A helical minibinder against HupD

The site on HupD, a bacterial hydrogenase-related protein, posed a problem of mixed chemistry. Its largely helical surface set leucines, an isoleucine, a valine and a tyrosine beside acidic side chains, so a binder had to cover greasy groups without stranding charges away from water. Every structure and binding outcome here came from computation rather than experiment.

Target sequence: MITVLGIGNILLSDEGLGVRTVEELQRRYEFPENVKVLDGGTLGIDLLYHIEGTEKLLIIDAVLGGKKPGTFYKIKNENVKKYFKSKVSMHELGIQEVLALLEVLEKPIKEIVVLGLEPKSLEVSTELTPEIQEKIPLLVEEALSQLKEWGVEVKEKSHEQC

Starting binder, 82 residues: SESEEEEEERENNKQMELFAYVFQKIMEKLAQTKNKKRRRKLLSLALIILRNMFRKVAEKKVDPRHRIIVKEQAQQYLKALQ

In silico complex, binder last:
Amino acid sequence: MITVLGIGNILLSDEGLGVRTVEELQRRYEFPENVKVLDGGTLGIDLLYHIEGTEKLLIIDAVLGGKKPGTFYKIKNENVKKYFKSKVSMHELGIQEVLALLEVLEKPIKEIVVLGLEPKSLEVSTELTPEIQEKIPLLVEEALSQLKEWGVEVKEKSHEQC
Amino acid sequence: SESEEEEEERENNKQMELFAYVFQKIMEKLAQTKNKKRRRKLLSLALIILRNMFRKVAEKKVDPRHRIIVKEQAQQYLKALQ
């Protein structure tokens, strides 16, 4: 089982870019049965129910790396734990707690990749900044590339039938 | 054909079963753990699971047996705080 998970708060402008990227993936592509694409922005601890059994996890998130807005990041495996440790959630369970619970279950995820962009704005807004919106296609392409590396073939949705 | 209410209840029950199982696994690990920092982490995770289970039995349609299970696990948690 492969899971693509978008996280972040869509009410805080670019903080929601992970969820927005997953929305774009779901809109444009069909995924095989062994691939689950999730909007994780409101799940909290219920995320455990949805990602249990995942062997490879692709997370899409806004990454505060201290670089210019729109900078692309890719974080793998052992560095993912350090990344989420520094990303404090004040209100709900973060992905770090879910990963810890999977270790308690003796079902740790074998491979984890985080893809992200440096945000431009974290102000209250339901919209991405134009600068980050323009970069969503890049993040979609990087997600598809990672899925292809894991042996996943996806098909772009089509409605033409003549 | 299965109604939306019946499907939702089945999903709620599956979630409750998972969380009850996770709580028991945490308590098993706690019983094997002497390090105070690790014990505090396990207790924190157990409380998070219990709070979620209480919320679900209060807000969602679930098999009534889950209300009994949550109360029993809450008592188990309180004993572990001793």

The binder's first helix ran from target Tyr49 and Leu48 to Leu101, Val104 and Leu105. Its second helix met target Ile45, Asp46, Leu93, Glu97 and Leu101. A script chose the mutations, and each design was compared with the template, the best sequence up to that point.

The first design, Q15N with L18K, was predicted to bind more loosely than the template. In the binder's first helix, Gln15 had rested against target Tyr49, and Leu18 against Leu48 and Tyr49. The new sequence gave no reliable bound structure. A charged lysine plausibly suited that nonpolar patch poorly, although the shorter asparagine may also have mattered.

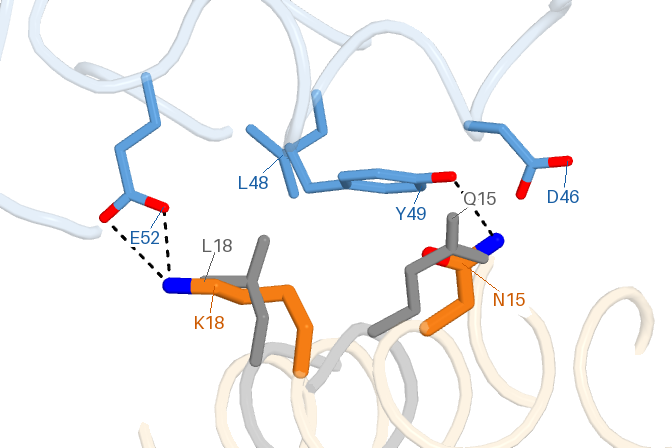
Binder mutations L18K and Q15N near target Asp46, Leu48, Tyr49 and Glu52, with old side chains gray, new ones orange and target residues blue. These views use one predicted model apiece and draw its polar contacts as dashes; a bond that most other predictions lack is treated as absent in the text.

For E11R with K25F, the computed binding was weakened. Binder Glu11 had hydrogen-bonded to target Tyr49, while Lys25, further along the first helix, only grazed Val104 and Leu105. The complex could not be modelled with confidence, so the effects of reversing a charge and adding a ring remained unresolved.

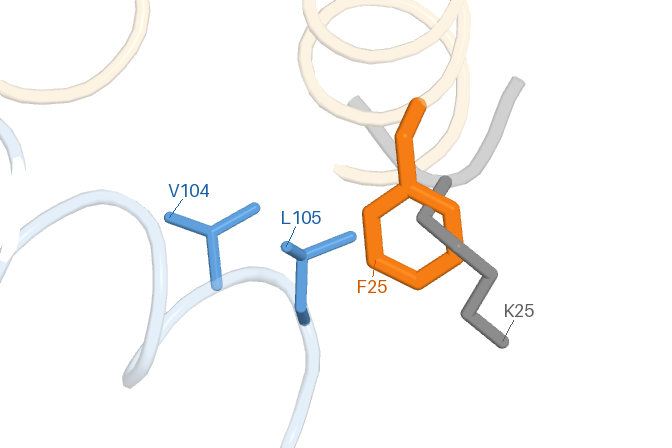
Binder mutation K25F beside target Val104 and Leu105.

K14E alone improved the predicted affinity and became the template. Binder Lys14 had simply leaned on target Tyr49. Glutamate kept that packing and added a hydrogen bond, as a carboxylate can with a phenol hydroxyl, while Glu11 lost its own bond to the tyrosine. On the second helix, binder Arg55 gained a salt bridge to target Asp46. The benefit belonged to this mutation, but may have come through either new interaction.

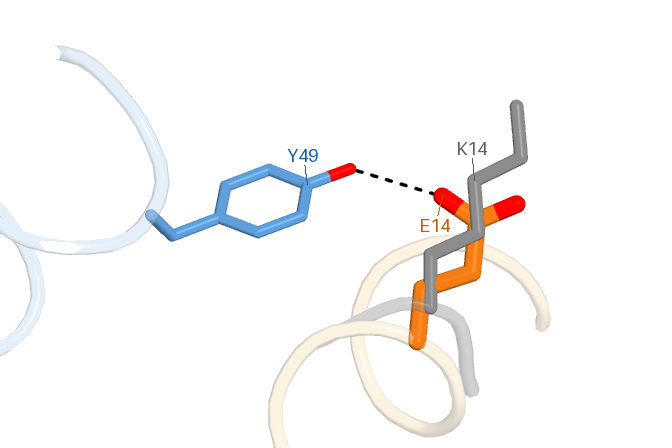
Binder mutation K14E beside target Tyr49.

When K25E and K29L were introduced, the complex was predicted to be much weaker. Binder Lys25 had brushed target Val104, and Lys29 had packed against it while pairing with Glu106. No dependable pose emerged. Removing both positive charges and adding a negative one near a target glutamate was a plausible cause.

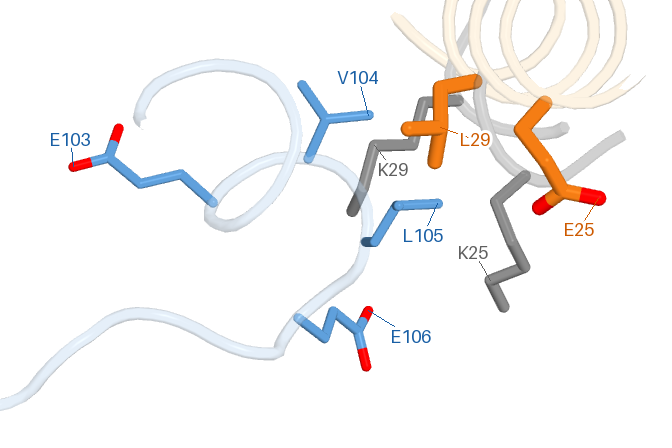
Binder mutations K29L and K25E near target Glu103, Val104, Leu105 and Glu106.

Q15V with Y21E was predicted to bind more tightly, and both were carried forward. Binder Val15 still met target Tyr49, now with a wholly nonpolar side chain, and Glu21 lay against Leu105 as the tyrosine had. Binder Val22 gained contact with Leu101 and Val104, and Lys25 with Leu105, while Asn52 and Arg55 lost their polar links to target Asp46. Closer nonpolar packing may have outweighed those losses, but neither mutation could be credited alone.

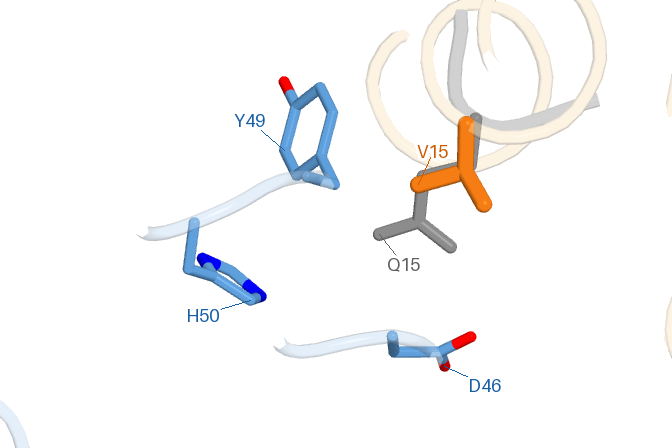
Binder mutation Q15V near target Asp46, Tyr49 and His50.

With K25Y and I26T, modelled binding fell sharply. Binder Lys25 had lain on target Leu105, and Ile26 on Val104, but the mutant could not be placed reliably. Threonine offered less hydrocarbon to a greasy partner, and tyrosine was bulkier than lysine, so either might have disturbed the fit.

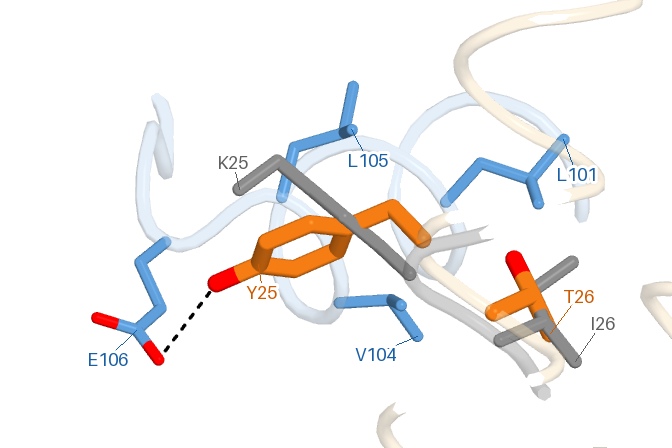
Binder mutations K25Y and I26T near target Leu101, Val104, Leu105 and Glu106.

V15Q, I26V and K41R together reduced the expected affinity. Binder Gln15 and Val26 kept their partners, target Tyr49 and Val104. On the second helix, Arg41 skimmed target Gln96 and Ala100, where lysine had skimmed only Ala100. Binder Asn52 regained its hydrogen bond to Asp46, but Val22 lost contact with Val104. This trade suggested again that nonpolar packing mattered more than that bond.

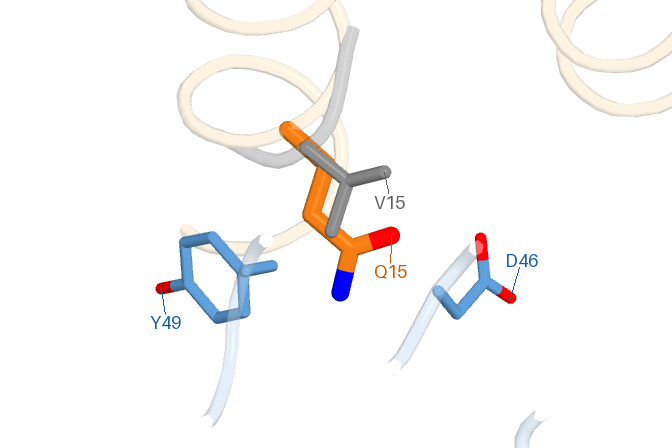
Binder mutation V15Q near target Asp46 and Tyr49.

When L18W and K41M were introduced, the modelled complex was far weaker. Binder Trp18 kept the leucine's contacts with target Leu48 and Tyr49 and also reached Glu52, while Met41 had no stable partner. Binder Phe19, Ile26 and Ile48 picked up contacts with Tyr49, Leu101 and Glu97, respectively, but Glu11 and Glu14 both came off Tyr49, taking the hydrogen bond with them. The large indole may have pried that end of the helix away.

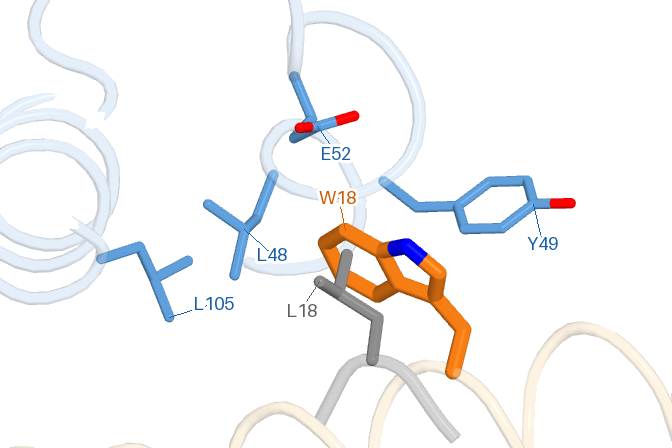
Binder mutation L18W among target Leu48, Tyr49, Glu52 and Leu105.

F19V, K29I and K41D gave a binder predicted to be much looser, with no trustworthy bound structure. Binder Phe19 had covered target Ile45 and Leu48, Lys29 had rested on Val104, and Lys41 had only just reached Ala100. Valine could have left a hollow where the ring sat, though losing the lysines near an acidic surface was another candidate.

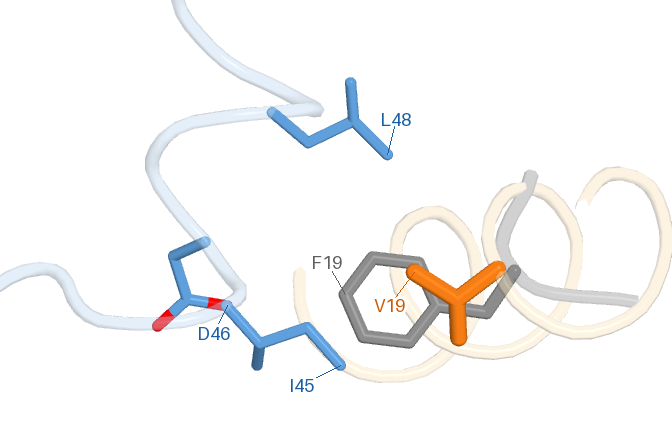
Binder mutation F19V near target Ile45, Asp46 and Leu48.

For E11K with V22F, computed binding was greatly weakened. Binder Glu11 had packed against target Tyr49, and Val22 had nestled among Leu101, Val104 and Leu105. The mutant's position was uncertain. A phenyl ring was perhaps too large for the valine's space, but the charge reversal could also have contributed.

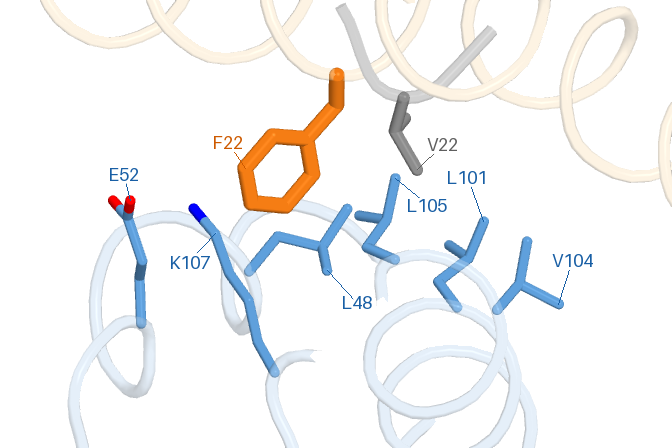
Binder mutation V22F near target Leu48, Glu52, Leu101, Val104, Leu105 and Lys107.

E14G with N52R raised the predicted affinity and became the template. Binder Gly14 gave up the hydrogen bond to target Tyr49 and hardly reached the ring. On the second helix, Arg52 kept the asparagine's packing against target Ile45 and added a salt bridge to Asp46. Arginine suited this spot chemically, with a hydrocarbon stem for the isoleucine and a charged tip for the aspartate. It was the likelier source of the gain, although it was not tried alone.

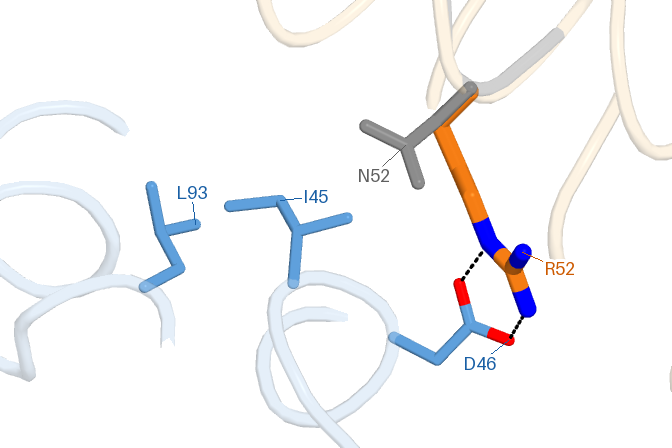
Binder mutation N52R near target Ile45, Asp46 and Leu93.

When E11D and V15G were introduced, the predicted complex became much weaker. In the template, binder Glu11 lay against target Tyr49 and His50 and hydrogen-bonded to the histidine. The shorter aspartate reached only Tyr49, and Gly15 lost nearly all of the valine's contact with that ring. Consecutive glycines at 14 and 15 might also have destabilized the helix.

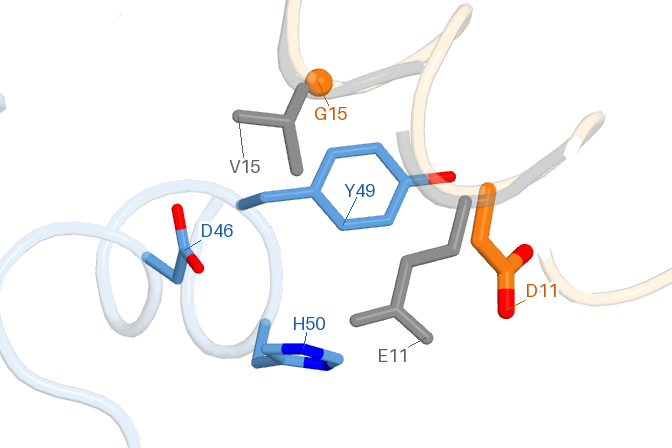
Binder mutations E11D and V15G near target Asp46, Tyr49 and His50.

V15M with L45R was expected to bind far more loosely. Binder Met15 spread beyond target Tyr49 to Asp46 and His50. On the second helix, Leu45 had packed against target Glu97, Ala100 and Leu101; arginine formed a salt bridge with Glu97 and kept Leu101 but lost Ala100. Binder Ile26 also left Val104. The new ion pair may not have repaid the cost of putting charge into a nonpolar contact, though methionine's share was unknown.

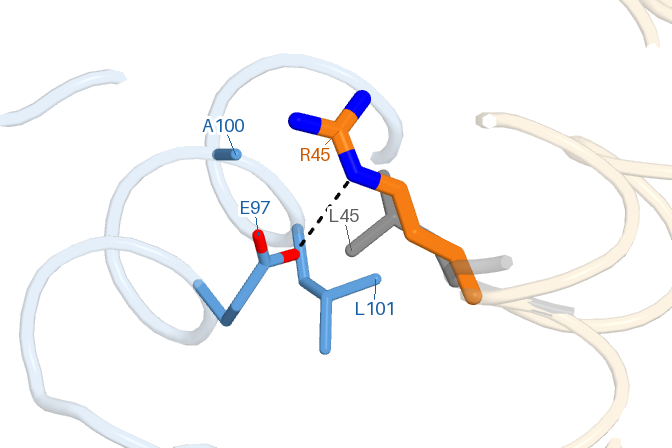
Binder mutation L45R near target Glu97, Ala100 and Leu101.

For K25I with K29F, modelled binding dropped steeply. Both new binder side chains touched target Val104, but Ile25 lacked the lysine's contact with Leu105. Binder Glu21 also lost Leu105, and Val22 lost Leu101 and Val104. Greasier side chains thus came with poorer packing, perhaps because their shapes shifted the helix.

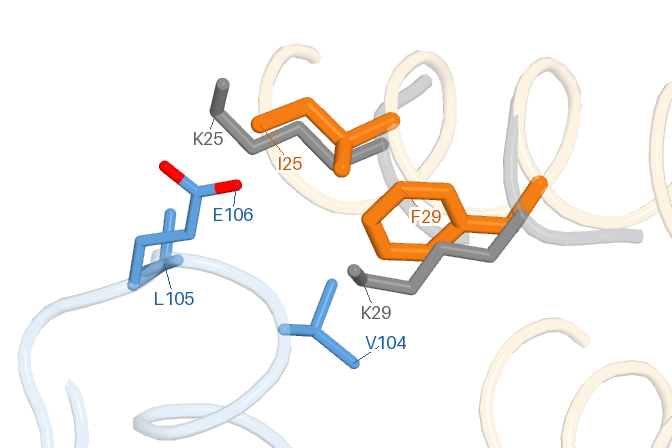
Binder mutations K25I and K29F near target Val104, Leu105 and Glu106.

E11I, V15I and F54Q improved the predicted affinity and were kept. Binder Ile11 stayed on target Tyr49 but gave up the glutamate's packing and hydrogen bond with His50. Ile15 held Tyr49 and extended to Asp46. More hydrocarbon around the tyrosine ring was a reasonable explanation. Position 54, on the second helix, had no lasting target contact as either residue, so contacts could not explain any effect it had.

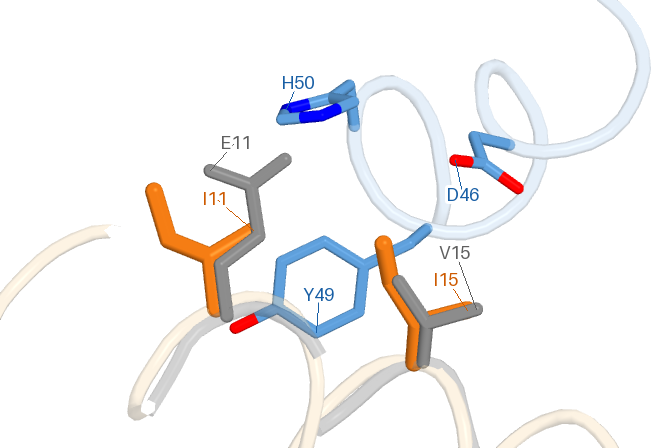
Binder mutations E11I and V15I near target Asp46, Tyr49 and His50.

That design was the best overall, with a confidently modelled interface and far better predicted binding than the start. Its net changes were E11I, K14G, Q15I, Y21E, N52R and F54Q.

Final sequence: SESEEEEEERINNGIMELFAEVFQKIMEKLAQTKNKKRRRKLLSLALIILRRMQRKVAEKKVDPRHRIIVKEQAQQYLKALQ

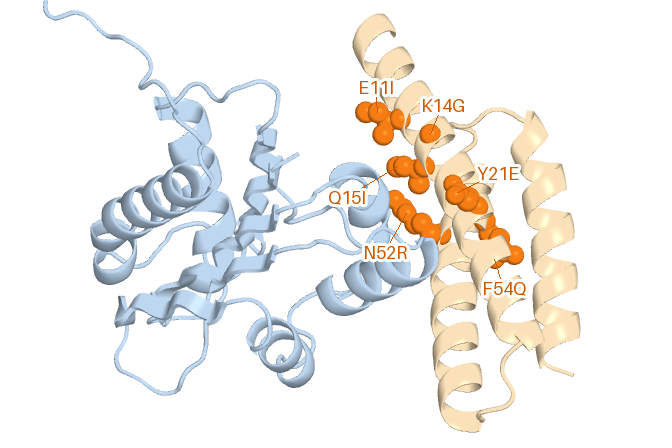
The final complex, with the target pale blue, the binder pale orange and side chains differing from the start shown as orange spheres.

For this target, the predictions favored nonpolar side chains of fitting size along the binder's first helix: isoleucines at 11 and 15 against target Tyr49, Leu18 and Phe19 over Leu48, Val22 among Leu101, Val104 and Leu105, and Ile26 on Val104. On the second helix, they favored keeping binder Leu45 and Ile49 against target Leu101 and Ile48 against Ile45, with positive Arg52 and Lys56 pairing with Asp46. Every design that replaced binder Lys25 or Lys29 fared worse.

Since most mutations came in groups, the warnings were tentative. The predictions disfavored large rings at binder positions 18 and 22, smaller side chains at 19 and 26, glycine at 15, and positive charge at 11, 18 or 45. They favored keeping the nonpolar cover close and placing positive charge where it could reach target Asp46.